# Reshaping an antibody against a Streptomyces anti-sigma factor antagonist

The target is an anti-sigma factor antagonist from Streptomyces, or possibly one domain of it. The site spans several loops and parts of the neighboring strands and helices.

Target sequence: MTTHEGVPVVRLHGDLDEENVHDLDRLLAAAAAEGSTRTVVDLSRAHFVDSSVLHALLDAHAAHERAGAVLVLAGPLHVPVRRLFEVTGTAPAFRMADSLEAAITW

Starting antibody Fv: VH: QVELVQSGAEVKKPGESLKISCKGSGYSFTSYAVGWVRQAPGKGLEWMGEIEPFISDPEYSPSFQGQVTISADKSISTAYLQWSSLKASDTAMYYCARTGEEGTAYLYWGQGTLVTVSS VL: DIALTQPASVSGSPGQSITISCTGTSSDVRRYYGDSWYQQHPGKAPKLMIYEVSERPSGVSNRFSGSKSGNTASLTISGLQAEDEADYYCSSEVSSPLTIVFGGGTKLTVL

Predicted structure:
Amino acid sequence: MTTHEGVPVVRLHGDLDEENVHDLDRLLAAAAAEGSTRTVVDLSRAHFVDSSVLHALLDAHAAHERAGAVLVLAGPLHVPVRRLFEVTGTAPAFRMADSLEAAITW
Amino acid sequence: QVELVQSGAEVKKPGESLKISCKGSGYSFTSYAVGWVRQAPGKGLEWMGEIEPFISDPEYSPSFQGQVTISADKSISTAYLQWSSLKASDTAMYYCARTGEEGTAYLYWGQGTLVTVSS
Amino acid sequence: DIALTQPASVSGSPGQSITISCTGTSSDVRRYYGDSWYQQHPGKAPKLMIYEVSERPSGVSNRFSGSKSGNTASLTISGLQAEDEADYYCSSEVSSPLTIVFGGGTKLTVL
Repeated sequence: MTTHEGVPVVRLHGDLDEENVHDLDRLLAAAAAEGSTRTVVDLSRAHFVDSSVLHALLDAHAAHERAGAVLVLAGPLHVPVRRLFEVTGTAPAFRMADSLEAAITW
Repeated sequence: QVELVQSGAEVKKPGESLKISCKGSGYSFTSYAVGWVRQAPGKGLEWMGEIEPFISDPEYSPSFQGQVTISADKSISTAYLQWSSLKASDTAMYYCARTGEEGTAYLYWGQGTLVTVSS
Repeated sequence: DIALTQPASVSGSPGQSITISCTGTSSDVRRYYGDSWYQQHPGKAPKLMIYEVSERPSGVSNRFSGSKSGNTASLTISGLQAEDEADYYCSSEVSSPLTIVFGGGTKLTVL
């Protein structure tokens, strides 16, 4: 996780599954607790997202909302990842930006 | 009307430094990654790396890590590829390229910069 | 050790269909993502023809199509034309390590 002008940015790559979810949960919980108004998760280099990671992202979304903050997912997405959000019906639950810049400046 | 315009051809000697440029126009420069691709004479394409200009975050191919520096100056919408000490094997055409709106593929390409390194 | 293998050359006659293959050398088929194809005429920059396996950029003829089976991506050019004569490169984003790779290229000759 890095910070750009006060905005925490978590950049993810490759297959995102059960092996990554613990570290992801920890980073997103820390970001939510910092009092930042915005956290960005960059998914542009994610190749695959499984149900455990999707659940972690939904939990982080809810945690940010409770803290009066927002979680923004940044694309552009690889097609399989975009399809995951579409076929699970979860895309409307998230704030999704078309670029890292658009997410950071939400 | 997206356009990437690269700096002109270079003729250098081994051991010299070099910095070549890629200026983007017709789009928000900071919204897209810019990559660098090498093509040695008569050879195929090789990915060298890319940069996210908004956060100045370069990524390198393992084959080029530590051999080149990729950077950007977002105030003038320009990406750079730089060597501290050129080798004869660096003789190649160098392209910059911008990602599209989906995935990691390079949709827009510069015209290329020919770098010739010879004694 | 992560590479993409293409045939060195392929040929066809005007009006025919041809297919260029691109096979990942890793046995783990899940390592290759976002497969794309680039056309390069002599002295010119590459041009994106296919991305994300089968998507065409705006302005690319529907004579160009892409597909993938296992770790082999394919570019098919139907209704072959003289101007299709060029070098063709496949590309993927690969995992472990995360990087972008190009195939060695295929020279298409139109007879």

Binder residues carry H: for the heavy chain or L: for the light chain, and target residues have no prefix. Numbering runs sequentially along each chain. Every structure and outcome here is a computed prediction, with nothing measured at the bench. Each mutant is compared with the parent sequence, the best design so far.

## 1. H:T104K

In CDR-H3, H:Thr104 rests against His78. Does lysine undermine what the parent sequence does well?

No, it is predicted to build on it, and the change is kept. The lysine lies along Ser44, Arg45 and Pro76, while H:Glu102 loses a salt bridge to Arg82. Broader packing may outweigh the positive charge placed beside Arg45.

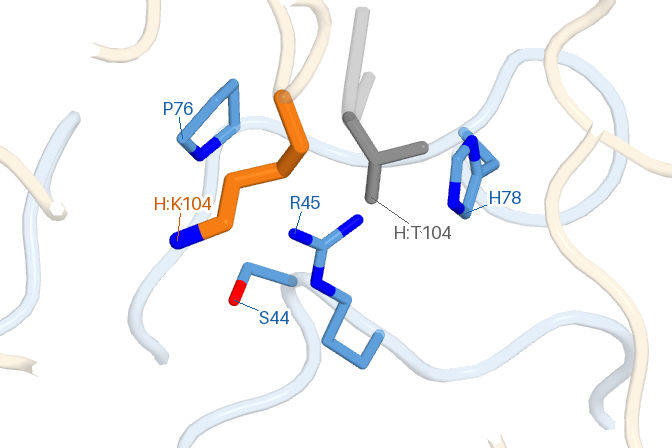
H:T104K with the old side chain gray, the new one orange, and target residues Ser44, Arg45, Pro76 and His78 blue. These views use one predicted model apiece and draw its polar contacts as dashes; the text follows the consensus of the predictions, so the two can differ.

## 2. H:D57L and L:L98F

H:Asp57 in CDR-H2 pairs with Arg11, and L:Leu98 in CDR-L3 contacts His13 and Arg45. Would these changes strengthen the grip?

No, predicted binding stays roughly where it was, so the parent sequence stands. H:Leu57 meets Arg11 without a salt bridge, L:Phe98 adds His47, and hydrogen bonds to His13 and Arg45 appear elsewhere. Gains and losses may cancel.

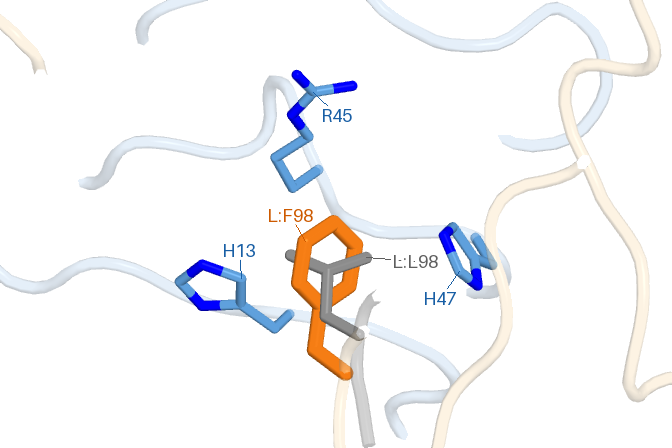
L:L98F beside His13, Arg45 and His47.

## 3. H:F54M and H:I55G

In CDR-H2, H:Phe54 nestles among His4, Glu101, Ile104 and Thr105, while H:Ile55 touches His4 and Leu100. Does this mutant show enhanced affinity?

No, predicted affinity is greatly diminished. The binder cannot be placed reliably, so its new contacts are unknown. Removing both an aromatic ring and a branched side chain probably leaves this partly hydrophobic patch poorly covered.

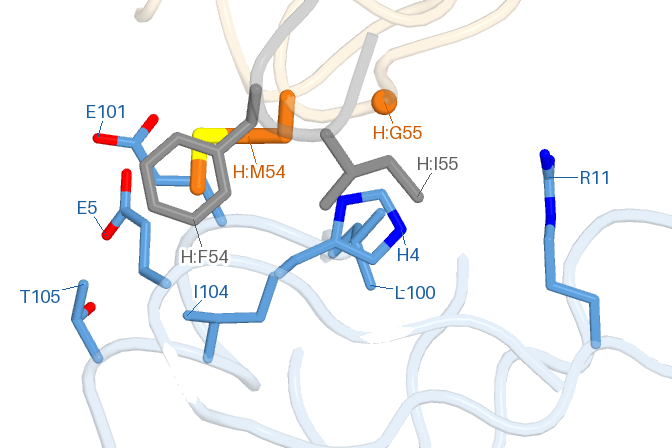
H:F54M and H:I55G with His4, Leu100, Glu101, Ile104 and Thr105.

## 4. H:G103N and H:K104T

H:Gly103 grazes Pro76, and H:Lys104 contacts Ser44, Arg45 and Pro76. Is predicted binding stronger or weaker with these changes?

Stronger, and both are kept. H:Thr104 hydrogen-bonds to Arg45 without lysine's repulsion, and L:Tyr33 reaches Pro80. Because threonine is the original residue, the gain over the starting design belongs to H:G103N. Asparagine still only brushes Pro76, so it may act through the loop's shape.

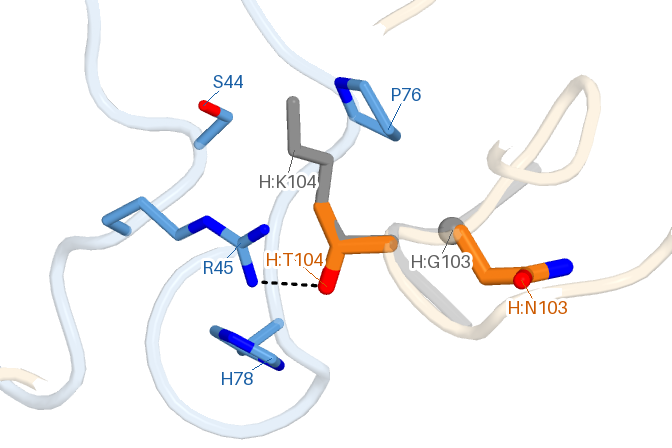
H:K104T and H:G103N with Ser44, Arg45, Pro76 and His78.

## 5. H:E52D, H:F54R and H:E59D

In CDR-H2, H:Glu52 pairs with Arg11 and touches Leu100, close to the like-charged Asp42. H:Phe54 covers the Ile104 patch, and H:Glu59 skims His13. Do these changes undermine the interface?

Yes, severely in the prediction, which yields no dependable binding arrangement. Aspartate may fall short of Arg11, and arginine may suit the hydrophobic patch poorly, but the effects cannot be separated.

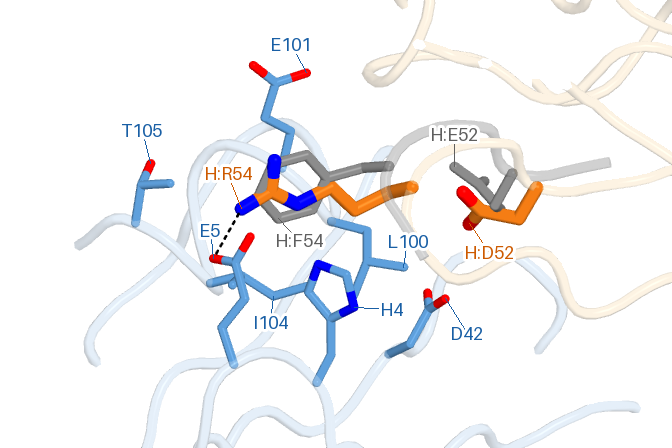
H:F54R and H:E52D with His4, Asp42, Leu100, Glu101 and Ile104.

## 6. H:T30R, H:E52L and L:E93T

H:Thr30 in CDR-H1 hydrogen-bonds to Glu101, and H:Glu52 pairs with Arg11. L:Glu93 in CDR-L3 pairs with Arg45 and hydrogen-bonds to His47 and His78. Would replacing them tighten the grip?

No, the predicted grip is far weaker, and the binder's position becomes uncertain. Removing acidic partners from two target arginines at once is a plausible cause.

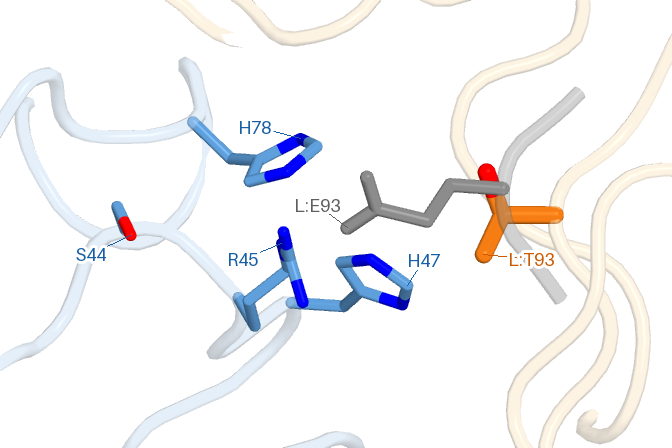
L:E93T with Ser44, Arg45, His47 and His78.

## 7. H:S28T, H:I55D and H:T104S

H:Ser28 in CDR-H1 just reaches Glu101, H:Ile55 leans on His4 and Leu100, and H:Thr104 hydrogen-bonds to Arg45. Is this mutant's affinity enhanced?

No, computed affinity falls sharply. H:Thr28 bonds to Glu101, H:Asp55 pairs with Arg11, and H:Ser104 bonds to Ser44 and Arg45. However, H:Ser31 loses its hydrogen bonds to Glu101, and Leu100 loses its packing against CDR-H2. The new polar contacts apparently cannot repay those losses.

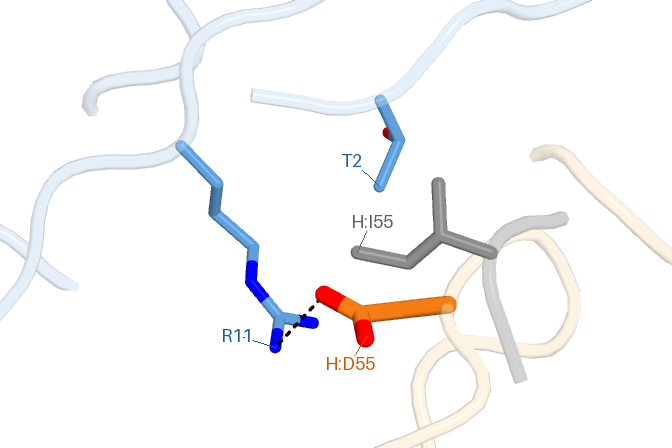
H:I55D with Thr2 and Arg11, the old binder superimposed on the new pose.

## 8. H:I55L, L:E55Q and L:I100L

H:Ile55 contacts His4 and Leu100, L:Glu55 in CDR-L2 has no lasting target contact, and L:Ile100 in CDR-L3 grazes Arg45. Does predicted binding come out stronger or weaker?

Much weaker. H:Leu55 keeps the same partners, and neither new light-chain residue holds on to the target. The contacts do not explain so large a drop.

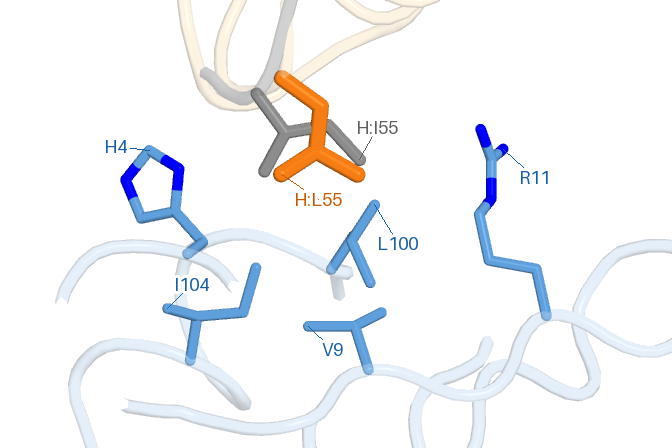
H:I55L with His4, Val9, Arg11, Leu100 and Ile104.

## 9. L:L98P

L:Leu98 sits against His13 and Arg45. Does proline undermine the parent sequence?

No, it is predicted to keep pace, though it is not adopted. Proline retains only His13, and H:Thr104 also stops packing against Arg45. L:Ile100 moves in on that arginine, which may compensate.

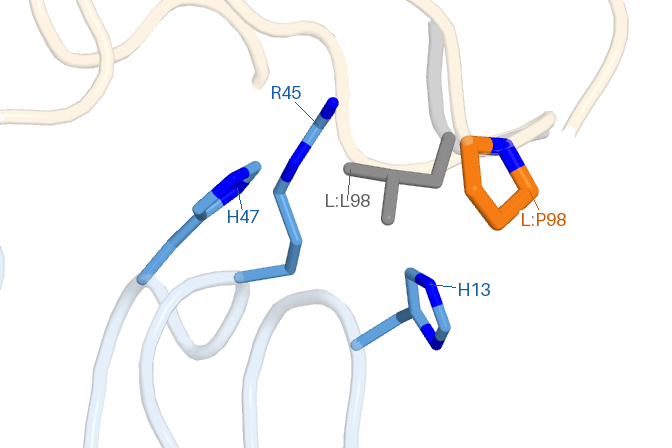
L:L98P beside His13, Arg45 and His47.

## 10. H:E102S and L:L98P

H:Glu102 in CDR-H3 brushes Pro76, while L:Leu98 contacts His13 and Arg45. Would this pair strengthen the grip?

No, the modelled grip weakens greatly. H:Ser102 skims His78 and L:Pro98 keeps His13. H:Asn103 gains Ser44 and Pro76, but packing is lost between H:Thr104 and Arg45 and between L:Tyr33 and Pro80. Since proline alone is neutral, H:E102S appears costly in this particular setting.

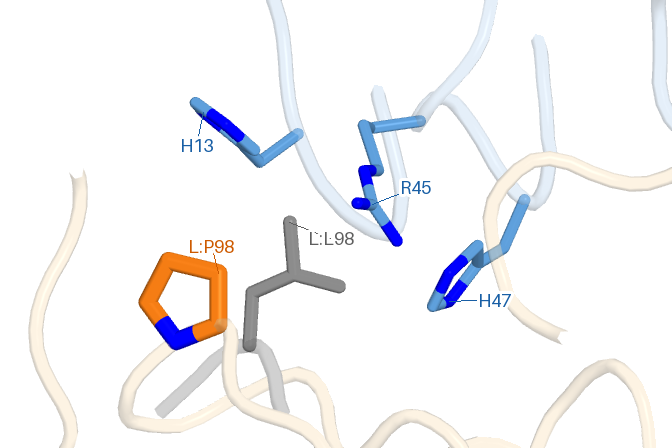
L:L98P in the double mutant, with His13, Arg45 and His47.

## 11. L:V94F and L:L98D

In CDR-L3, L:Val94 lightly touches His47, and L:Leu98 meets His13 and Arg45. Does this mutant show enhanced affinity?

No, predicted affinity is comparable, and the parent sequence stays. The phenylalanine remains peripheral, and the aspartate keeps His13. Arg45 loses packing but gains a salt bridge from H:Glu59, perhaps an even trade.

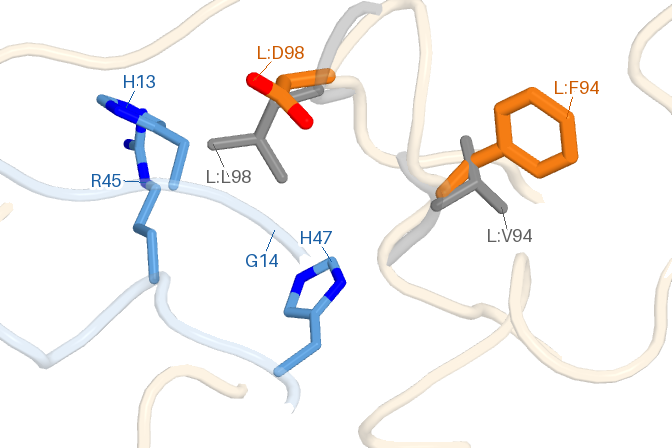
L:L98D and L:V94F with His13, Gly14, Arg45 and His47.

## 12. H:D57Q, L:E52D and L:V94S

H:Asp57 pairs with Arg11, and L:Val94 grazes His47. L:Glu52 in CDR-L2 lies against His78 and Val79, hydrogen-bonding to both. Do these changes undermine binding?

Yes, predicted binding declines. H:Gln57 gives up the salt bridge, and L:Ser94 has no regular partner. L:Asp52 keeps the hydrogen bonds but loses Val79 packing, and L:Glu93 lets go of His78. New contacts from H:Thr104 and L:Tyr33 seem insufficient to make up the difference.

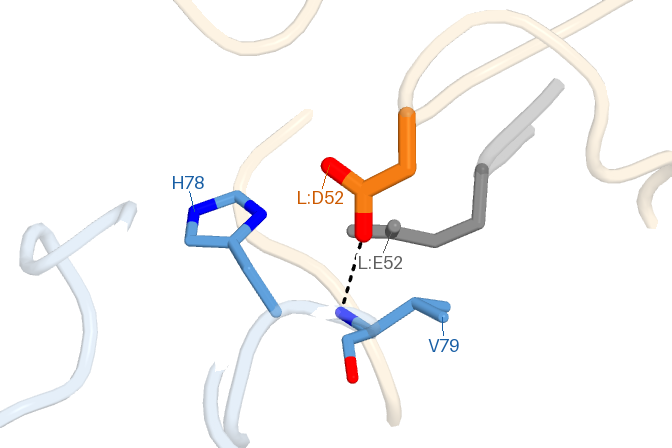
L:E52D beside His78 and Val79.

## 13. H:E52Q and L:E52N

H:Glu52 engages Arg11 and Leu100, while L:Glu52 holds His78 and Val79. With neutral amides in their place, is predicted binding stronger or weaker?

Far weaker. H:Gln52 keeps Leu100 but loses the salt bridge, and L:Asn52 disengages. Two separate polar anchors probably fail together, and their shares of the loss are unknown.

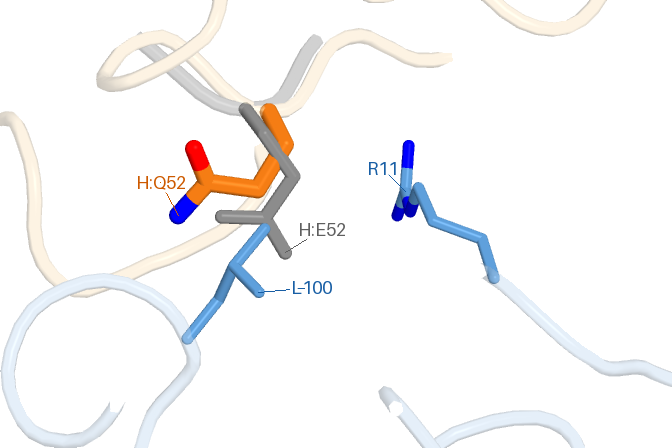
H:E52Q beside Arg11 and Leu100.

## 14. H:E102S, H:N103P and L:E93D

H:Glu102 and H:Asn103 only brush Pro76, while L:Glu93 binds Arg45, His47 and His78. Would these changes strengthen the grip?

Yes, predicted binding strengthens, and all three are kept. H:Pro103 fits against Ser44, Pro76, Leu77 and His78, L:Asp93 preserves the glutamate's contacts, and H:Ser102 stays marginal. Arg45 trades H:Glu50 for H:Glu59 as a salt-bridge partner and gains a bond to the L:Thr99 backbone. Proline may set the loop in a snug shape that accommodates serine, although no mutant isolates it.

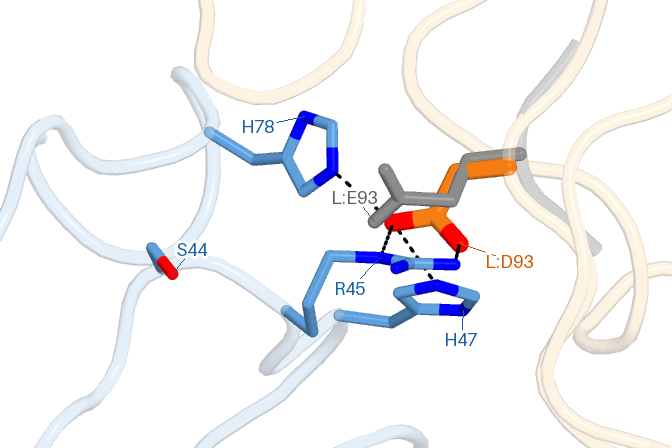
L:E93D with Ser44, Arg45, His47 and His78.

## 15. L:P97K

L:Pro97 in CDR-L3 makes no persistent contact with the target. Does lysine enhance affinity?

No, predicted affinity is greatly diminished. Lysine finds no partner either, and both L:Leu98 and L:Thr99 lose Arg45. The proline likely shapes the loop that presents these neighbors.

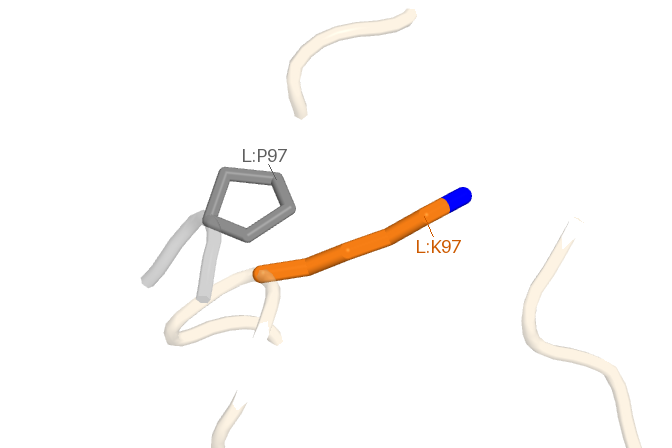
L:P97K, with no target residue near enough to draw.

## The resulting design

Mutant 14 is the best overall, carrying H:E102S, H:G103P and L:E93D relative to the start. It is predicted to bind far better than the starting design, with moderate confidence in the modelled interface.

Final sequence: VH: QVELVQSGAEVKKPGESLKISCKGSGYSFTSYAVGWVRQAPGKGLEWMGEIEPFISDPEYSPSFQGQVTISADKSISTAYLQWSSLKASDTAMYYCARTGESPTAYLYWGQGTLVTVSS VL: DIALTQPASVSGSPGQSITISCTGTSSDVRRYYGDSWYQQHPGKAPKLMIYEVSERPSGVSNRFSGSKSGNTASLTISGLQAEDEADYYCSSDVSSPLTIVFGGGTKLTVL

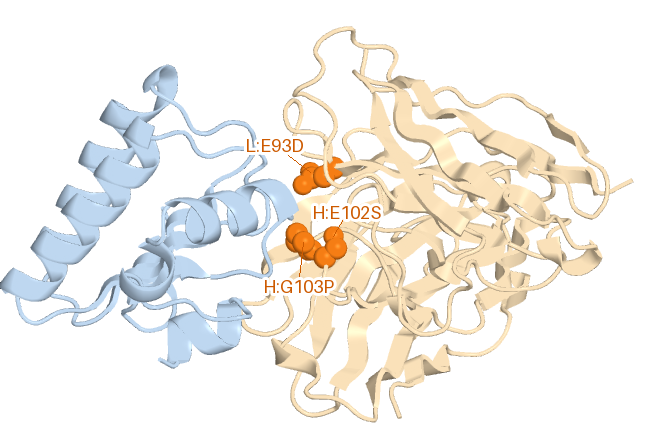
The final complex, with the target pale blue, the binder pale orange, and side chains that differ from the start as orange spheres.

## What this target wants

The predictions favor acidic side chains facing the target's arginines and histidines: H:Glu52 and H:Asp57 at Arg11, H:Glu59 at Arg45, L:Asp93 among Arg45, His47 and His78, and L:Glu52 at His78 and the Val79 backbone. They also favor hydrophobic H:Phe54 and H:Ile55 over Ile104 and Leu100, with the small hydroxyl-bearing H:Thr30 and H:Ser31 bonding to Glu101. Loop shape seems to matter too, with H:Pro103 nestled near Pro76 and L:Pro97 supporting contacts to Arg45. L:Leu98 is comparatively tolerant of substitution.

The predictions argue against neutralizing several acidic anchors together, shrinking or charging the hydrophobic pair, or treating a loop proline as expendable because it touches nothing. Even conservative changes can be costly in combination, and a new salt bridge need not pay for lost packing and hydrogen bonds.